The target is an SCP domain-containing protein from an unclassified Moorena.

Target sequence: MANNSAQSWANHLASNGIFKHSNTNNVGENLFVSYTTASSVDTATLANQAVTNWYEEVSDYDYANPGFSGKTGHFTQVVWKNSTQLGCGAAQGVKTIQGRQYNAFYVVCQYGPAGNVLGQFPNNVMKP

Starting nanobody: QVQLQESGGGLVQAGGSLRLSCAASGSISSSAVVTWYRQAPGKQREWVATMYSRGRTGYASSVEGRFTLSRDNAKNTVYLQMNSLKPEDTAVYYCNLLQLGESYWGQGTQVTVSS

In silico complex, binder last:
Amino acid sequence: MANNSAQSWANHLASNGIFKHSNTNNVGENLFVSYTTASSVDTATLANQAVTNWYEEVSDYDYANPGFSGKTGHFTQVVWKNSTQLGCGAAQGVKTIQGRQYNAFYVVCQYGPAGNVLGQFPNNVMKP
Amino acid sequence: QVQLQESGGGLVQAGGSLRLSCAASGSISSSAVVTWYRQAPGKQREWVATMYSRGRTGYASSVEGRFTLSRDNAKNTVYLQMNSLKPEDTAVYYCNLLQLGESYWGQGTQVTVSS
């Protein structure tokens, strides 16, 4: 179930053709966008692509030297133990990339309490 | 931002081989996921093969043992080697790149396998 905050941000991204964090206080946030010439994208496909993309960053995470990295920040938020609430939203927009027009499908997920807190990675990002 | 271009399709007799390329216009992340899909006329798009980070791969049962993924990071390109082709493999093949919060699709390349 999408919550109103995440859905509102997804709508904002789509309407403005932008891809940036909402900076909502006290939530963690993962963003995903899919560019395609297709007029629609099946919701399950879109959700699977977002989660796969975020989680696969696990391949770059160093459990022996835990901490934040731009290459792993989506993964660490996905698995953050103390983030117990999740709200997601999705929206469709249009984006021109290198002279070609695409449909752009945005996914926004917000986590509460926020993850990726410096000093807390060992207790919240557990080795499987 | 990244554009993908598939190439290497064409007409081939059953039992033959083709190598498809999925070339990216920019760098491919070490954690990127590259997936090949195909779509035959009148059918839904179907999963073919996925290359995950660190060389893990997965294949649909209909192509396992015949199709092989490989990567050339210097050229930002992923290859799909297709051997022992069957008429059932006839489709437009699409490559999809997932990386760093983004998904990109190519325009597809036609593969036609004659009997």
């Amino acid at each position: 179930m999408a919550n109103n905050s995440a859905q509102s941000w997804a709508n904002h991204l789509a309407s403005n053709g932008i891809f940036k964090h909402s900076n909502t206080n006290n939530v963690g946030e993962n963003l995903f966008v899919s560019y395609t010439t297709a007029s629609s994208v099946d919701t399950a496909t879109l959700a699977n692509q977002a989660v796969t993309n975020w989680y696969e960053e696990v391949s770059d995470y160093d459990y022996a030297n835990p901490g934040f990295s731009g290459k792993t920040g989506h993964f660490t938020q996905v698995v953050w133990k103390n983030s117990t609430q999740l709200g997601c939203g999705a929206a469709q927009g249009v984006k021109t990339i290198q002279g070609r027009q695409y449909n752009a499908f945005y996914v926004v997920c917000q986590y509460g309490p926020a993850g990726n807190v410096l000093g807390q990675f060992p207790n919240n990002v557990m080795k499987p | 931002q990244v554009q993908l271009q598939e190439s290497g399709g064409g007409l081939v007799q059953a039992g033959g081989s083709l190598r498809l390329s999925c070339a990216a216009s920019g760098s491919i992340s070490s954690s990127a996921v590259v997936t090949w899909y195909r779509q035959a006329p009148g059918k839904q798009r179907e999963w073919v093969a996925t290359m995950y980070s660190r060389g893990r791969t997965g294949y649909a049962s209909s192509v396992e043992g015949r199709f092989t993924l490989s990567r050339d990071n210097a050229k930002n390109t992923v290859y799909l080697q297709m051997n022992s082709l069957k008429p059932e493999d006839t489709a437009v093949y699409y490559c999809n790149l997932l990386q760093l919060g983004e998904s990109y699709w190519g325009q597809g390349t036609q593969v036609t396998v004659s009997s």

All structures and binding outcomes here are computed predictions, not measurements.

The first design is S31->R/V33->I/E102->F. In the binder's CDR1, S31 grazes the target around E56 and D60, and V33 rests on target T52 and E56. In CDR3, E102 lies against target V33. Together the mutations are expected to enhance affinity, and this design becomes the template.

The pose shifts. R31 forms a salt bridge with target D60, I33 keeps valine's partners, and F102 settles against target Y35, I97 and Y102. Both the charge pair and the aromatic ring on a hydrophobic patch plausibly help, though their effects can't be separated.

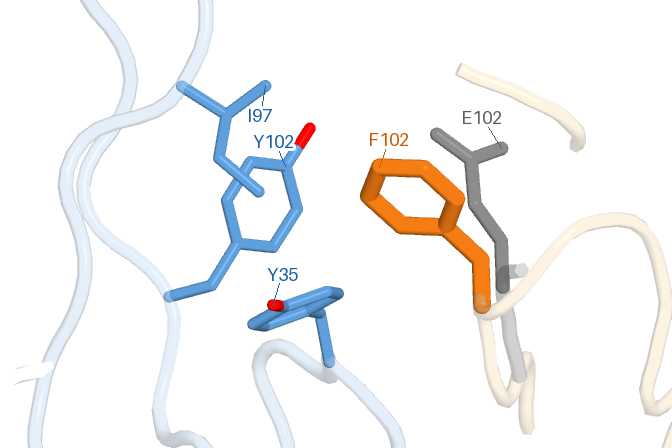
E102->F near target Y35, I97 and Y102, with the old binder overlaid on the new pose (old side chain gray, new orange, target blue). These views use one predicted model apiece and draw its polar contacts as dashes; the description keeps to bonds found in a majority of the models.

R31->A/G101->V/F102->A changes those two new side chains and binder G101, whose backbone now hydrogen-bonds to that of target Y35. This is expected to reduce affinity sharply, so the template stays. A31 loses the salt bridge, A102 only skims the target, and in a shifted pose V101 meets target F19 and H74. Alanine is probably too short to replace either arginine or phenylalanine.

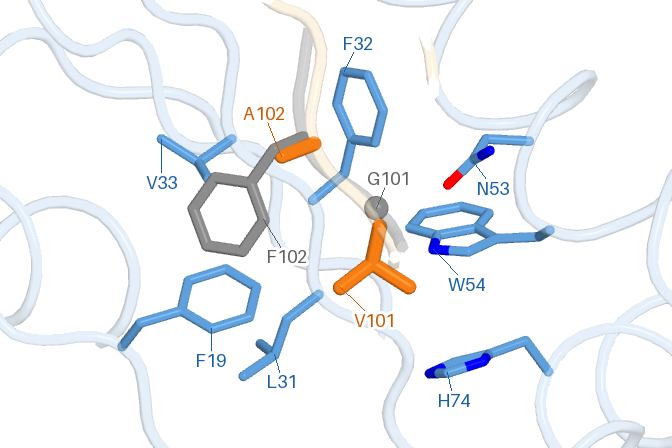
G101->V and F102->A amid target F19, F32, V33, N53 and H74, with the old binder overlaid on the new pose.

Next is R56->S/N96->Q/L98->N. Binder R56 pairs with target E56, N96 hydrogen-bonds to target Q49, and L98 sits against target F32 and N53. A large reduction in affinity is expected. S56 has no lasting contact, and Q96 and N98 hardly reach their partners. One likely cost is putting a polar amide where leucine covered an aromatic ring.

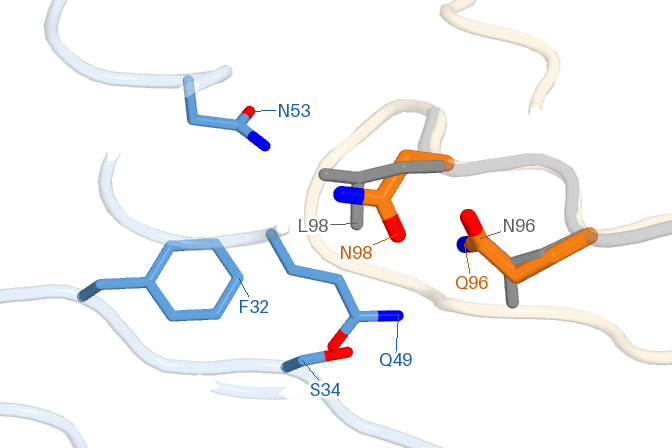
L98->N and N96->Q beside target F32, S34, Q49 and N53.

R31->Y/I33->Y/S103->Q alters the bridge to target D60, the packing on target T52 and E56, and a serine that hydrogen-bonds to target Y35, T36 and Q49. The combination is expected to reduce affinity. Y33 adds contact with target N53, and Q103 keeps serine's bonds while gaining one to target S34, but Y31 finds no steady partner. The lost charge pair may outweigh these additions.

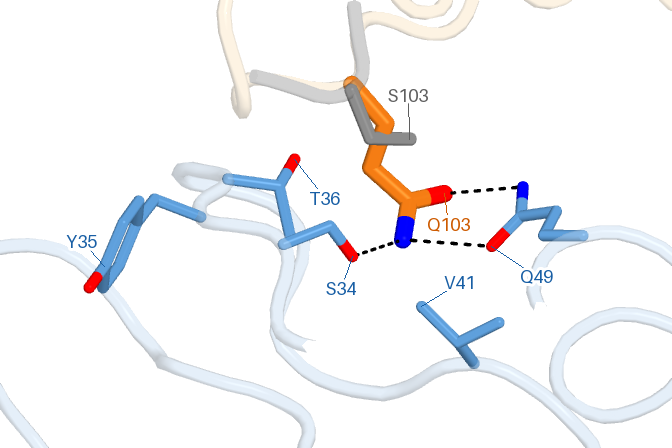
S103->Q with target S34, Y35, T36, V41 and Q49.

In Y52->M/N96->Y/S103->D, the outgoing CDR2 tyrosine lies on target T52 and E56, while binder N96 and S103 both bond to target Q49. Affinity is expected to be greatly reduced. No reliable pose emerges, so contacts cannot explain the loss.

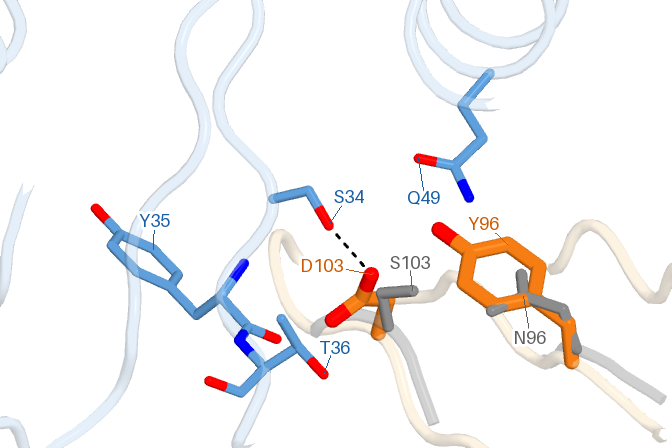
S103->D and N96->Y with target S34, Y35, T36 and Q49.

I33->L/R54->W/F102->W revisits the residues on target T52 and the Y35 patch, and replaces binder R54, which touches target S59 and pairs with D60. These mutations are expected to reduce affinity. L33 and W102 retain the old partners, while W54 keeps the S59 contact without the salt bridge. The missing charge or a poorer fit of the bulkier rings could be responsible.

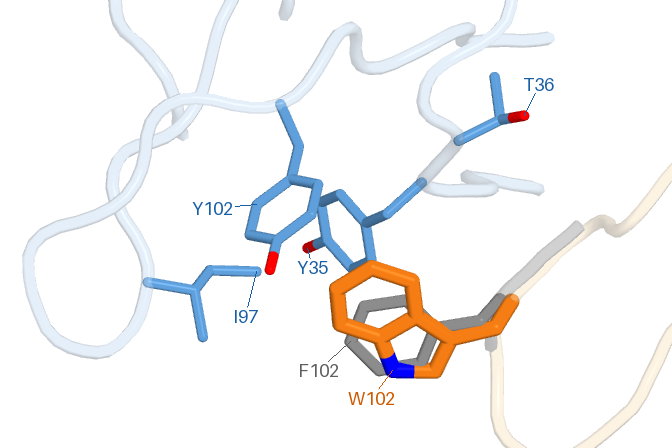
F102->W against target Y35, T36, I97 and Y102.

L98->P/G101->A stays within CDR3, where leucine contacts target F32 and N53 and glycine bonds to the backbone of target Y35. The pair is expected to reduce affinity severely, and the binder cannot be placed with confidence. Proline restricts the backbone and might distort the loop, but no contacts are available to support that idea.

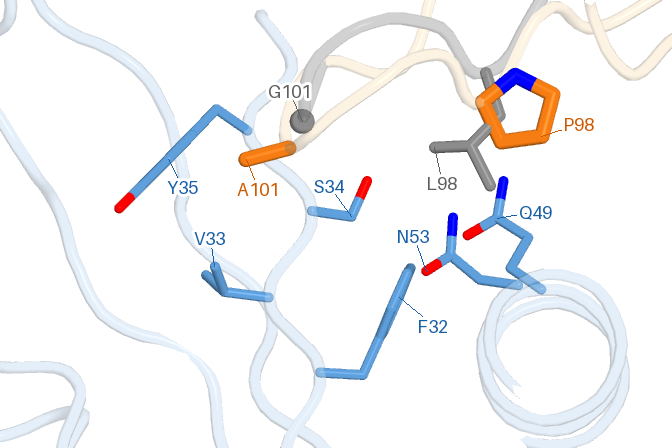
L98->P and G101->A near target F32 through Y35, Q49 and N53.

I33->Y/T35->L/R54->N changes the isoleucine on target T52 and E56, a threonine with no steady contact, and the arginine on target S59 and D60. Expected affinity is essentially unchanged, and the template is kept.

Y33 hydrogen-bonds to target N53 and L35 reaches target T52, while the salt bridges from binder positions 54 and 56 disappear. The gains may simply offset the losses.

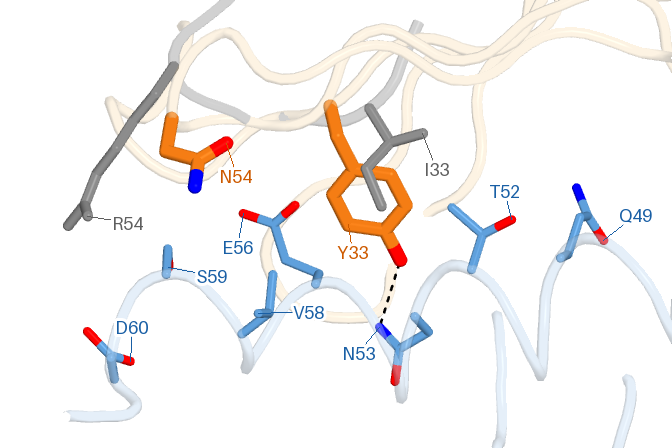
I33->Y and R54->N alongside target T52, N53, E56, S59 and D60.

V34->M/G58->D mutates a CDR1 and a CDR2 residue, neither in steady contact with the target. It is expected to enhance affinity, and both mutations join the template.

The new side chains make no steady contact either. Elsewhere, binder Y37 and W47 gain packing against target N48, and Y52 against target Y55, while R56 gives up its bridge to target E56. The benefit may be indirect, through how the loops sit, but the contacts don't establish a cause.

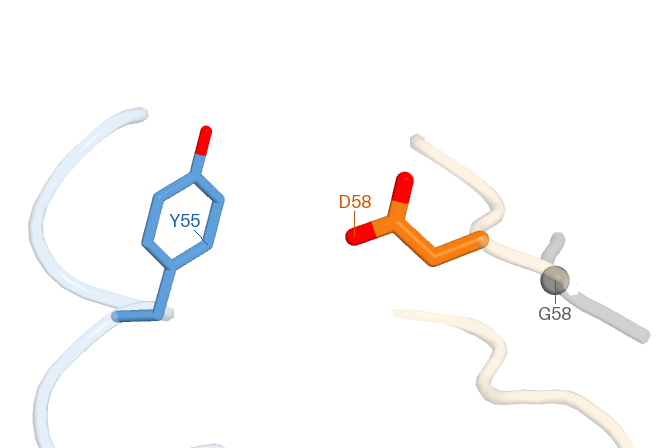
G58->D with target Y55.

R31->N/I33->T/R56->V replaces binder residues that meet, respectively, target D60, target T52 and E56, and target Y55. The expected result is much reduced affinity. N31 and V56 lose touch with the target, and T33 holds only T52. These shorter side chains probably leave the acidic end of the target helix poorly engaged.

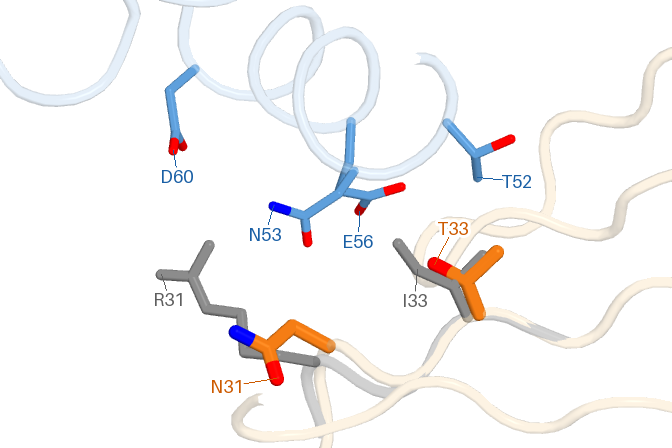
I33->T and R31->N facing target T52, N53, E56 and D60.

With S53->K/G101->L, the binder trades a serine that bonds to target E56 through both backbone and side chain, and the glycine paired with target Y35. This design is expected to reduce affinity substantially. K53 gains a salt bridge to target D60 but loses the side-chain bond to E56, while L101 keeps its backbone bond and adds packing on Y35. Serine's small hydroxyl may be worth more than another positive charge near D60.

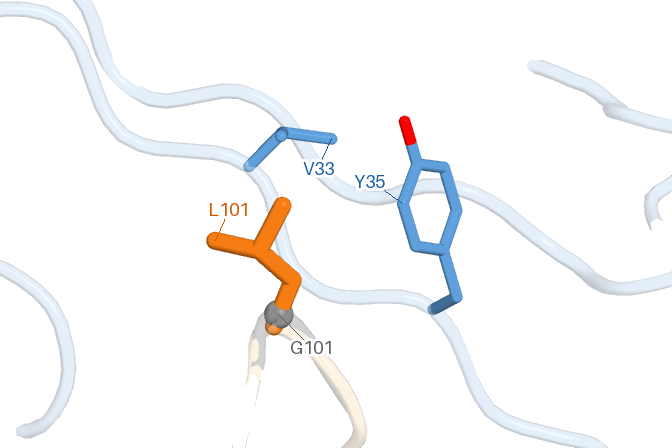
G101->L next to target V33 and Y35.

G101->D/F102->M/S103->A rewrites the CDR3 stretch that pairs with the backbone of target Y35 and covers target I97 and Y102. A steep reduction in affinity is expected. Disturbed strand pairing is one possible reason, though there is no trustworthy pose to inspect.

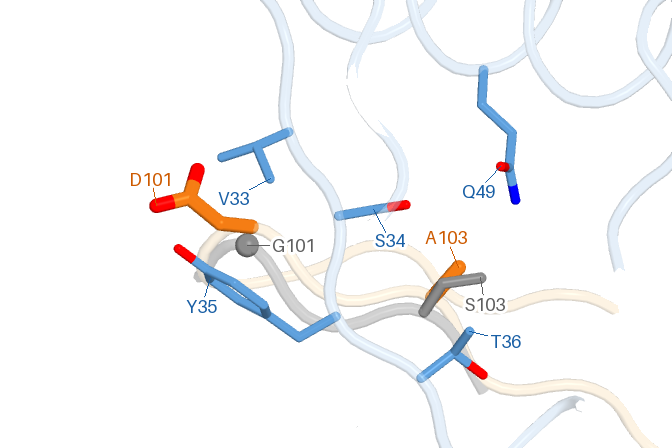
G101->D and S103->A overlaid on the template's pose, with target V33, S34, Y35, T36 and Q49.

I33->R/R54->M swaps the isoleucine on target T52 and E56 and the arginine holding target S59 and D60. It is expected to reduce affinity considerably. R33 forms a salt bridge with E56 but leaves T52, and M54 has no stable contact. The pose shifts, and binder S53 loses its bonds to E56. The new charge pair apparently cannot make up for the disrupted network.

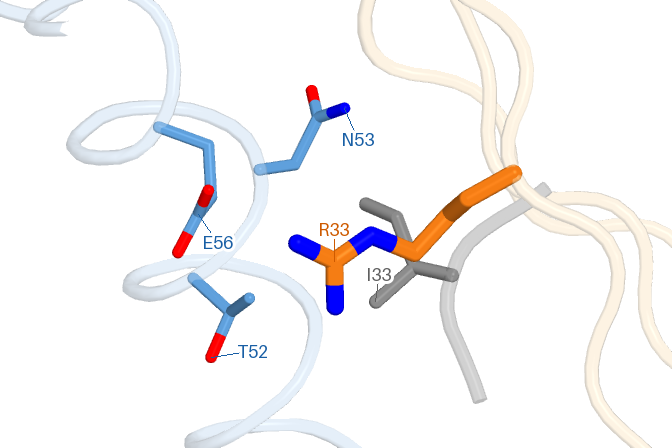
I33->R by target T52, N53 and E56.

S53->T/S103->D changes two serines, one bonded to target E56 and the other to target Y35, T36 and Q49. Affinity is expected to be strongly reduced, and the binder's placement is too uncertain to read contacts. Both designs containing D103 behave this way, which casts suspicion on aspartate without isolating it.

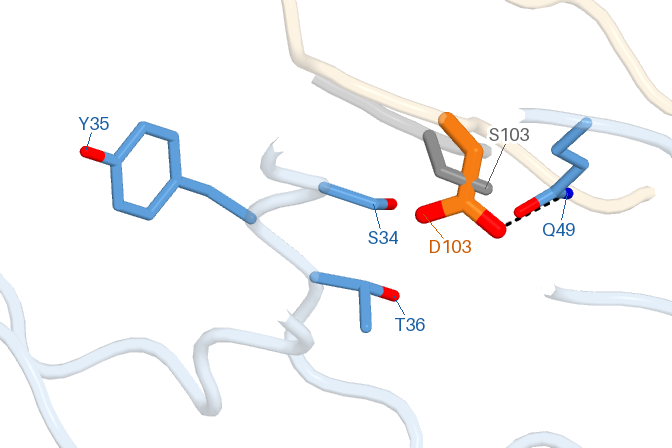
S103->D among target S34, Y35, T36 and Q49.

In R56->K/L98->M/G101->K, the outgoing arginine leans on target Y55, the leucine on target F32 and N53, and the glycine bonds to target Y35. The set is expected to enhance affinity and is carried forward.

M98 spans target F32, Q49 and T52. K101 keeps the backbone bond while lying along target V33 and Y35, and K56 only brushes Y55. Binder R31 also gains a salt bridge to target E56. Flexible methionine and lysine's long hydrocarbon stem may fit this surface well, although no single mutation can be credited.

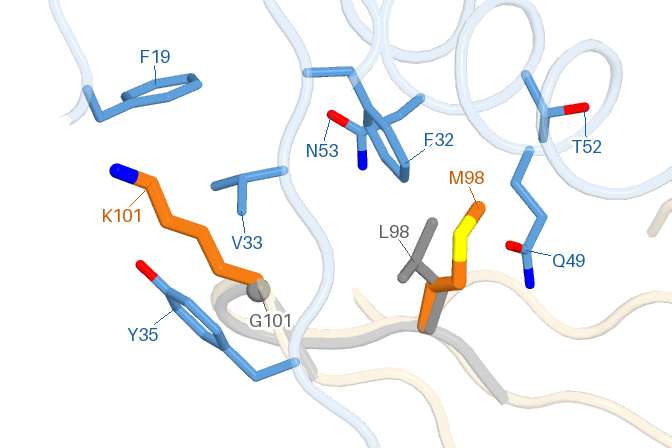
L98->M and G101->K with target F32, V33, Y35, Q49, T52 and N53.

This is the best design overall. Its mutations, S31->R/V33->I/V34->M/R56->K/G58->D/L98->M/G101->K/E102->F, are together expected to enhance affinity greatly over the starting nanobody.

Final sequence: QVQLQESGGGLVQAGGSLRLSCAASGSISSRAIMTWYRQAPGKQREWVATMYSRGKTDYASSVEGRFTLSRDNAKNTVYLQMNSLKPEDTAVYYCNLMQLKFSYWGQGTQVTVSS

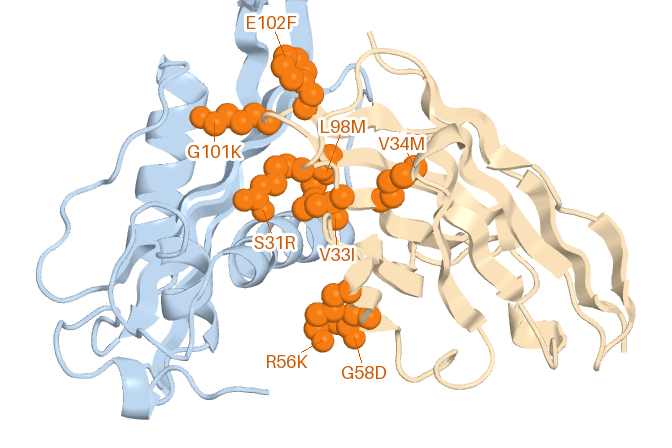
The final complex, with the target pale blue, the binder pale orange and mutated side chains as orange spheres.

The predictions favor a binder that holds both the target's helix and its nearby strand. At the helix, they favor arginines at binder positions 31 and 54 facing target D60, a small hydrogen-bonding serine at 53 for target E56, and I33 and Y52 packed over target T52. Framework Y37, W47 and W105 extend the interface to target T45 and N48. At the strand, they favor backbone bonds from binder 101 and 103 to target Y35, with serine at 103, phenylalanine at 102 and a flexible hydrophobic side chain at 98. Position 101 accepts lysine, although designs with other replacements for glycine fare poorly.

Because mutations come in groups, the cautions are tentative. Predicted affinity falls in designs that remove the binder's R31, replace S53, N96, F102 or S103, or put threonine or arginine at 33 or asparagine or proline at 98, even when new contacts appear.